# Editing a nanobody against the flagellar protein FlbD

An arginine on a strand near the N-terminus of FlbD, a bacterial flagellar protein, offers a long, positively charged side chain to the nanobody studied here. Around it lie leucines, valines, lysines and a loop carrying a proline and an aspartate. All structures and changes in binding below come from computation on predicted interfaces, not from measurement.

Target sequence: MIRLTRLNGTEFYLNPELIQSVERTPDTVVTLINDKKLVVRESPEVIRERYIEYRRQISQPLFTNQDR

Starting nanobody: QVQLVESGGGLVQAGGSLRLSCAASGSISSIDSMGWYRQAPGKERELVAAIYFSGSTKYADSVKGRFTISRDNAKNTVYLQMNSLKPEDTAVYYCNFRLVESYPDYDRFVDYWGKGTPVTVSS

Predicted structure:
Amino acid sequence: MIRLTRLNGTEFYLNPELIQSVERTPDTVVTLINDKKLVVRESPEVIRERYIEYRRQISQPLFTNQDR
Amino acid sequence: QVQLVESGGGLVQAGGSLRLSCAASGSISSIDSMGWYRQAPGKERELVAAIYFSGSTKYADSVKGRFTISRDNAKNTVYLQMNSLKPEDTAVYYCNFRLVESYPDYDRFVDYWGKGTPVTVSS
């Protein structure tokens, strides 16, 4: 899940695998795979960074003890 | 329902200044952008200036450096400061608000337009 903010300030979590595209118009419009749109406060660059971090987190072993 | 009320137009000499105002009333949802368009007789309506939720602005090339868009979010009001006016700026000026209607799982844009305020710039 990545955290995003609707234009009205309401925060929500989105499964980023549901994203079809992210456009700057200059405000950010997220188009989902079902063609629904969300207008969000975060920039496309911030969304990209949050997706990359999401992918890093889901690839980590659950039982690692490196940081004990 | 949203109503837009424009003010500040009129007759001015070339080189002069005018300040347009446009206030929105009614049920105001989130505002994606506010802007000014103009239409001269026999021409298509063109964008003059826009200000977006982020504070980013856009100007037509013909008005850059002369016109300044600004807003007062508390009053749901957009302004256009028009300096160094030229006869070519003569047109009817329309304000536009683009609102966002939020539903649980999607958003939709809704545009509102003012009735227009005439600006005449004489030589």

Numbering runs sequentially along each chain rather than following an antibody scheme. Each design makes one edit to the incumbent, the best nanobody so far.

1. What does F53R do in CDR2? The nanobody's Phe53 rests against the target's Leu7 and Arg41. The edit is predicted to destabilize the complex severely, and no reliable binding arrangement emerges. Arginine probably suits neither neighbor, giving Leu7 a poorer nonpolar surface and bringing a positive charge toward Arg41.

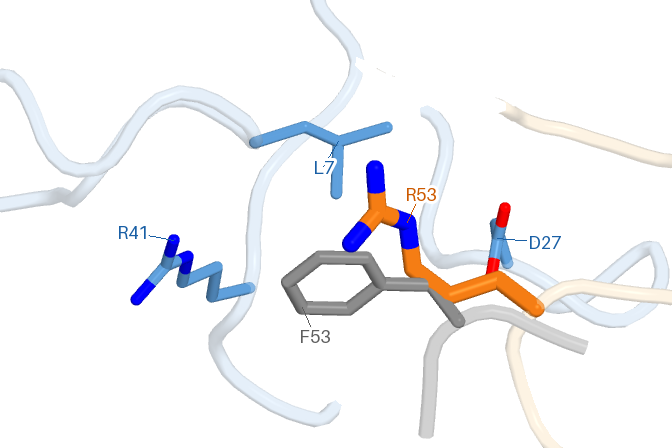
F53R near the target's Leu7, Asp27 and Arg41, with the old side chain in gray, the new one in orange and target residues in blue. In every panel, a dashed line is a polar contact in that particular model; a bond that most other predictions lack is treated as absent in the text.

2. How does S30I fare in CDR1? The nanobody's Ser30 touches the target's Leu7 and hydrogen-bonds to the backbone of Asn8. This design is a far poorer predicted binder. Its placement on the target is uncertain, but isoleucine may simply be too long for the space.

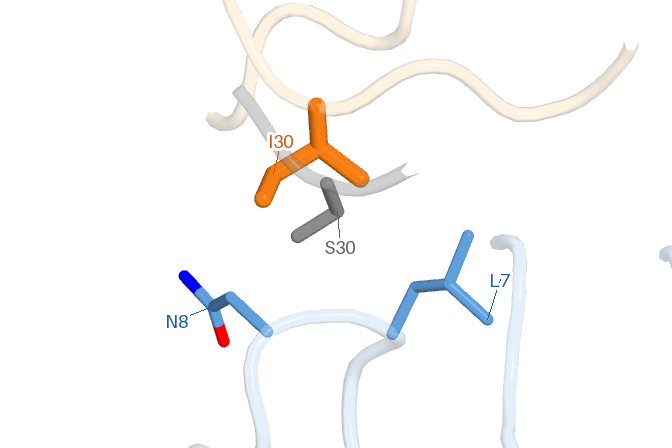
S30I beside the target's Leu7 and Asn8.

3. What about S30V? It replaces the same serine, with its Leu7 contact and Asn8 hydrogen bond. Predicted binding is improved, and this becomes the incumbent. Val30 lies against both target residues, although the hydrogen bond goes and the nanobody's Val100 leaves Leu7. Valine, one carbon smaller than isoleucine, likely adds nonpolar contact without crowding.

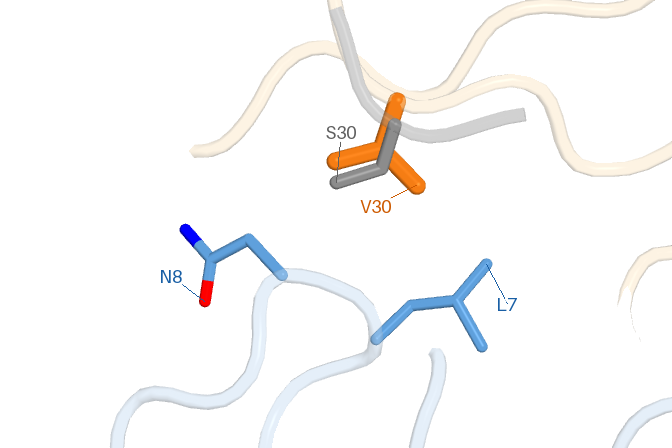
S30V with the target's Leu7 and Asn8.

4. How does CDR3 respond to Y103W? The nanobody's Tyr103 hydrogen-bonds through its backbone to the target's Arg6. The design is far inferior by the score. Trp103 keeps that bond, so the contacts do not explain the drop.

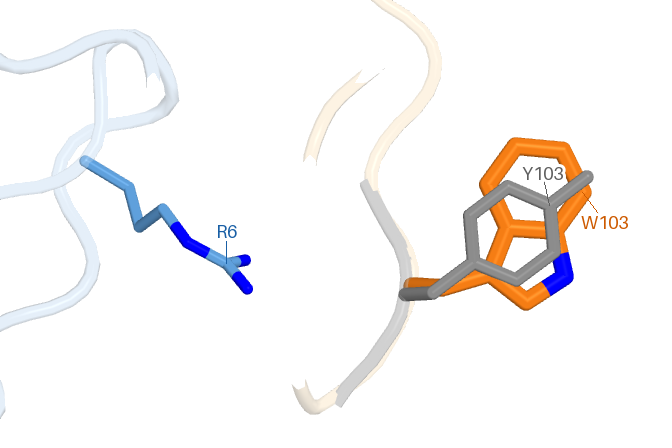
Y103W next to the target's Arg6.

5. And what happens with Y103D? This puts an acid in place of the tyrosine whose backbone meets the target's Arg6. It is predicted to bind much worse. The backbone bond persists, and no salt bridge forms. Again the contacts offer no explanation, though tyrosine might help shape CDR3 in a way neither replacement can.

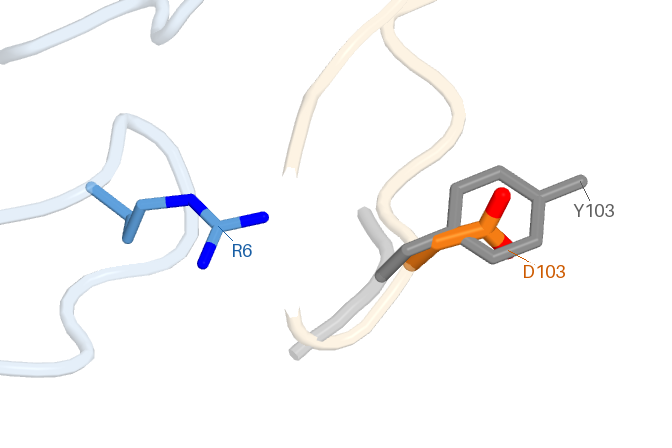
Y103D next to the target's Arg6.

6. What follows from V30Y? The incumbent's Val30 nestles against the target's Leu7 and Asn8. Predicted binding is sharply reduced, and the nanobody cannot be placed with confidence. Together with the isoleucine result, this suggests room for only a small side chain.

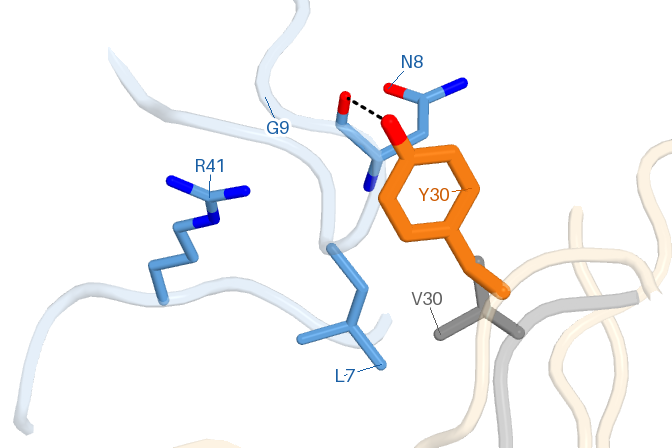
V30Y among the target's Leu7, Asn8, Gly9 and Arg41.

7. What is the effect of D32A? In CDR1, Asp32 sits against the target's Asp27, another negative charge. The edit is predicted to stabilize the complex and is carried forward. Ala32 only grazes Leu7 and Asp27, so the gain probably comes from relieving repulsion.

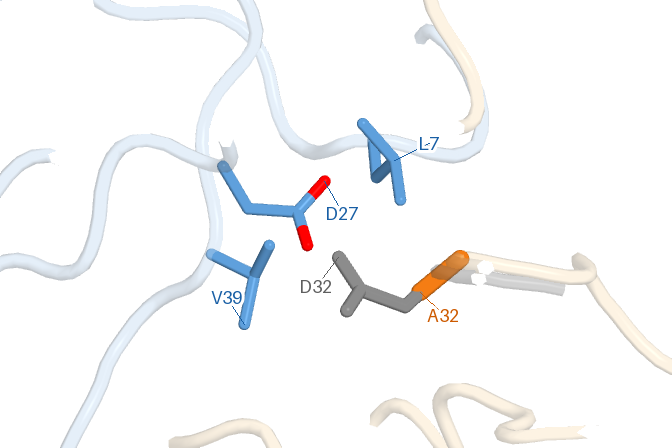
D32A with the target's Leu7, Asp27 and Val39.

8. Does the hydroxyl added by F53Y matter? In this incumbent, Phe53 leans on the target's Leu7. Predicted binding is essentially unchanged, so phenylalanine stays. Tyr53 keeps the Leu7 contact and hydrogen-bonds to Arg41, while the nanobody's Phe109 reaches the target's Asp27. The ring seems to be what counts, and the new bond may merely repay the cost of taking a hydroxyl out of water.

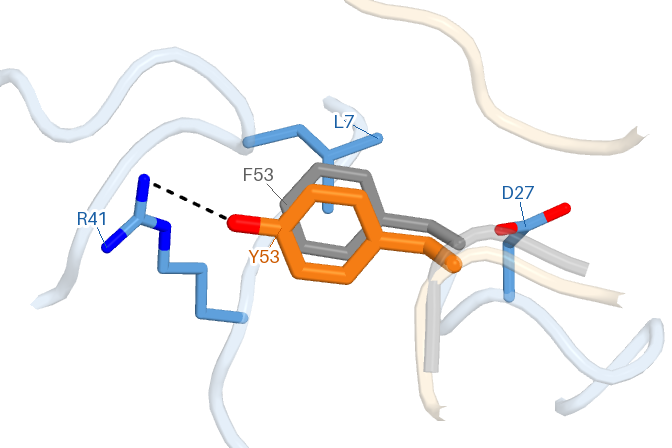
F53Y near the target's Leu7, Asp27 and Arg41.

9. How does D107T play out? Asp107 in CDR3 forms a salt bridge with the target's Arg6, pairs backbone to backbone with Lys37, touches Leu38 and Val39, and hydrogen-bonds to the Val39 backbone. The design is predicted to bind far worse, with no dependable model of the complex. Threonine cannot make the salt bridge, and losing it plausibly loosens the whole network.

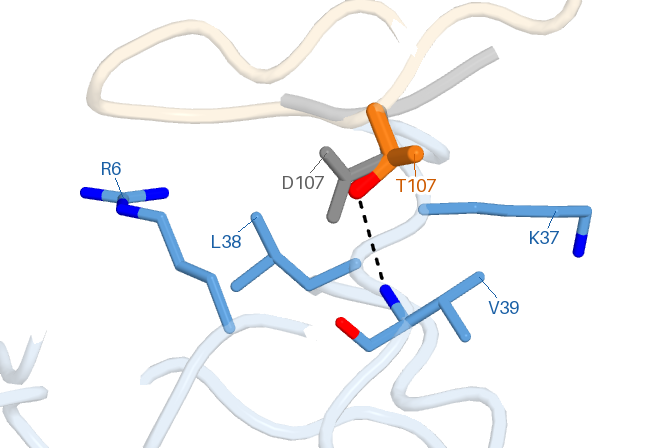
D107T with the target's Arg6, Lys37, Leu38 and Val39.

10. What does F109Y change? Phe109, also in CDR3, covers the target's Val29 and Val39. The result is a better predicted binder and the new incumbent. Tyr109 gives up Val29 but stays on Val39 and hydrogen-bonds to Asp27. Its hydroxyl likely helps by giving that acid a partner while the ring still shields a nonpolar surface.

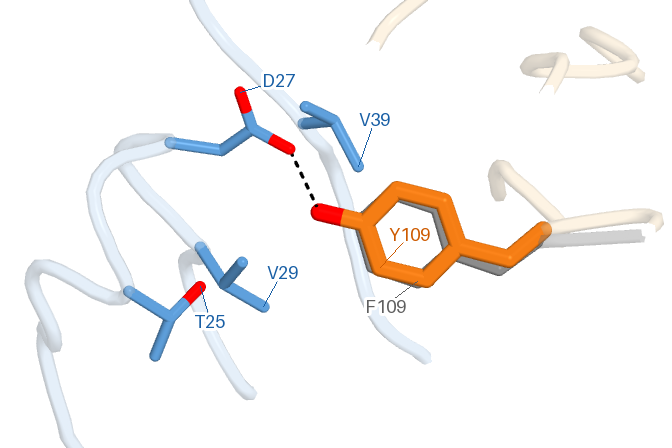
F109Y among the target's Thr25, Asp27, Val29 and Val39.

11. Where does Y52W lead? Tyr52 in CDR2 lies on the target's Pro26. This design is superior by the score, and the edit is kept. Trp52 remains on Pro26, and the nanobody's Ser56 now touches it too. Proline stacks well against aromatic faces, and the broader indole probably covers it more fully.

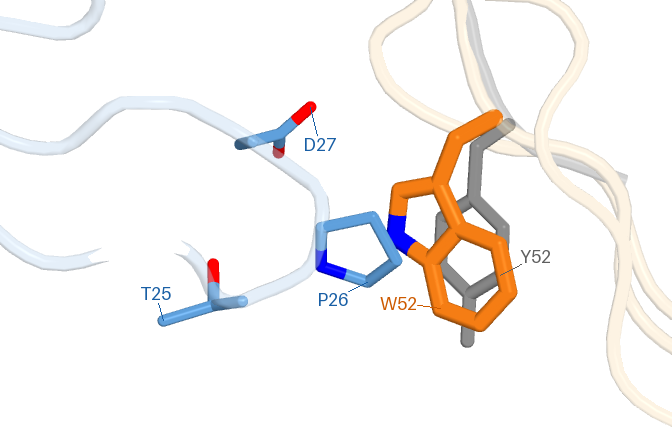
Y52W beside the target's Thr25, Pro26 and Asp27.

12. What comes of S102R? Ser102 in CDR3 makes only glancing contact with the target's Arg6 and Asn8. Predicted binding is reduced. Arg102 settles against Asn8, but the nanobody's Asp105 loses its salt bridge to the target's Lys36. An extra positive charge near Arg6 may nudge the loop out of position.

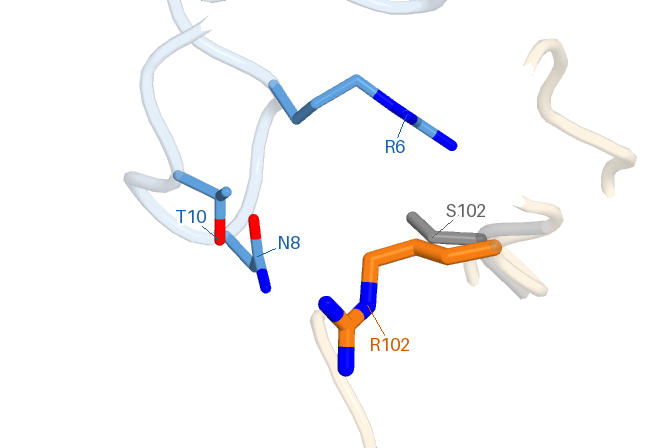
S102R near the target's Arg6, Asn8 and Thr10.

13. How does Y109A compare with the incumbent? Tyr109 hydrogen-bonds to the target's Asp27 and rests on Val39. The edit is predicted to destabilize the complex greatly, leaving its geometry in doubt. A methyl group presumably can neither cover the valine nor reach the aspartate.

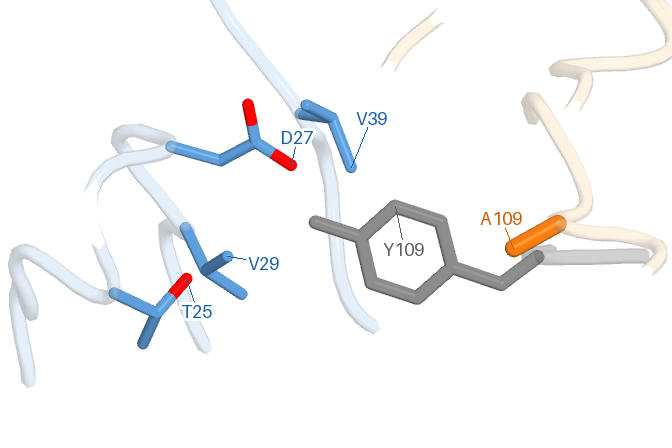
Y109A, laid onto the earlier design's pose, with the target's Thr25, Asp27, Val29 and Val39.

14. What does Y106G do to the interface? The nanobody's Tyr106 lies along the target's Lys36, and its backbone hydrogen-bonds to Arg6. The design is a poorer predicted binder. Gly106 just brushes Lys36 and Lys37, and its CDR3 neighbors suffer: Tyr103 loses its bond to Arg6, Asp105 its salt bridge to Lys36, and Asp107 its packing against Val39. Exchanging a ring for flexible glycine likely slackens this whole stretch.

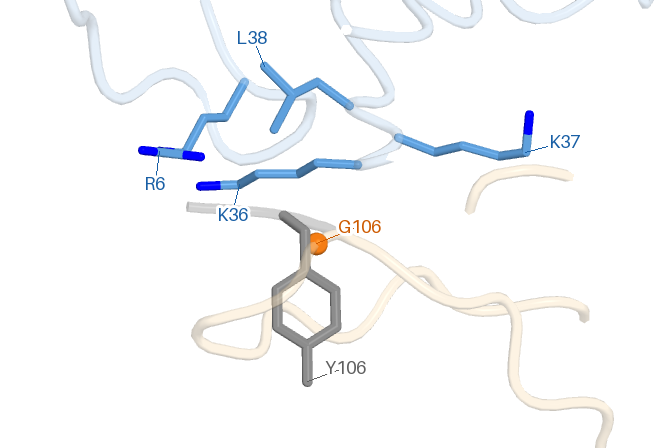
Y106G with the target's Arg6, Lys36, Lys37 and Leu38.

15. What about Y109V? Here valine replaces the tyrosine that spans the target's Val39 and Asp27. It is predicted to bind much worse. Val109 scarcely reaches Val39, the Asp27 bond is gone, and the nanobody's Ser56 slips off the target's Pro26. Being nonpolar is apparently not enough, since only the aromatic residues tried here fare well.

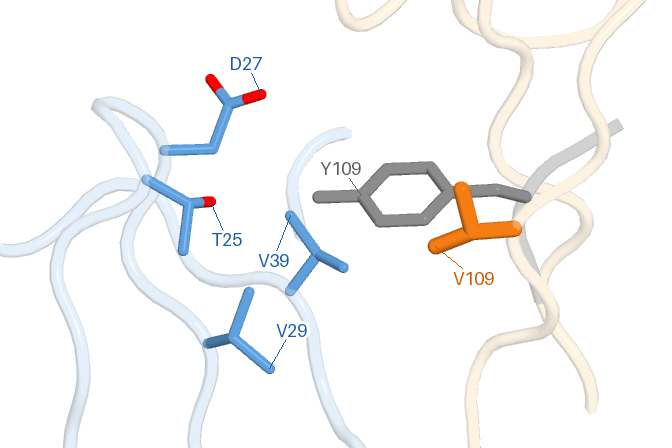
Y109V among the target's Thr25, Asp27, Val29 and Val39.

16. How does CDR1 take A32P? Ala32 lightly touches the target's Leu7 and Asp27. The design is far inferior by the score. Pro32 presses on Leu7 and the nanobody's Asp107 gains packing against Arg6, but Phe53 loses the target's Leu7 and Arg41, and Tyr106 loses its backbone bond to Arg6. Proline is uncharged like alanine, yet its rigid ring may distort the loop and displace Phe53.

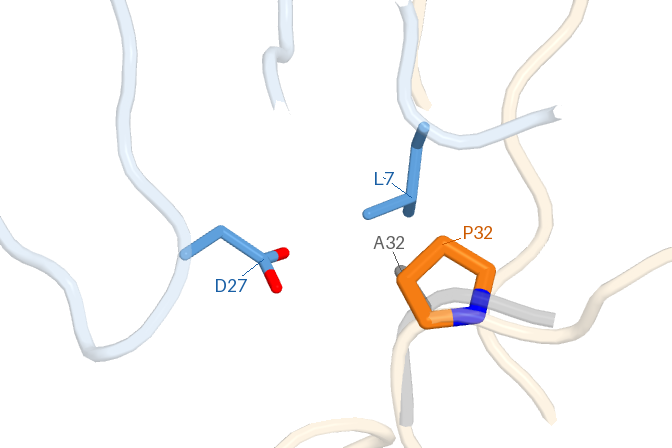
A32P beside the target's Leu7 and Asp27.

The best design overall combines S30V, D32A, F109Y and Y52W. It is predicted to bind far better than the starting nanobody, and its interface is modelled with confidence.

Final nanobody: QVQLVESGGGLVQAGGSLRLSCAASGSISVIASMGWYRQAPGKERELVAAIWFSGSTKYADSVKGRFTISRDNAKNTVYLQMNSLKPEDTAVYYCNFRLVESYPDYDRYVDYWGKGTPVTVSS

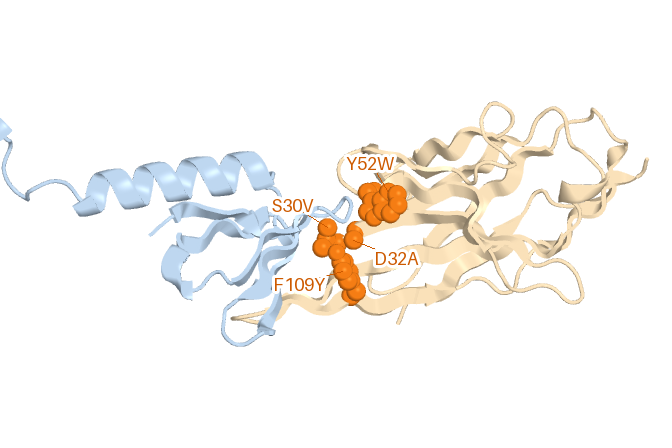
The whole final complex, with the target in pale blue, the nanobody in pale orange and side chains that differ from the start as orange spheres.

So what does FlbD want from a binder? The predictions favor a CDR3 anchored by Asp107, which pairs with the target's Arg6 and hydrogen-bonds to the strand running from Lys37 to Val39. The nanobody's Tyr103 and Tyr106 reach Arg6 through their backbones, and Asp105 meets the target's Lys36. Position 109 does best with tyrosine, its ring on the target's Val39 and its hydroxyl at Asp27.

In the other loops, the predictions favor valine at 30 and phenylalanine or tyrosine at 53 around the target's Leu7, tryptophan at 52 over Pro26, and a small, neutral alanine at 32 beside Asp27. They argue against like charges facing each other, as with aspartate at 32 or arginine at 53 or 102. They also disfavor anything larger than valine at 30, proline at 32, tryptophan or aspartate at 103, threonine at 107, and loss of the ring at 106 or 109.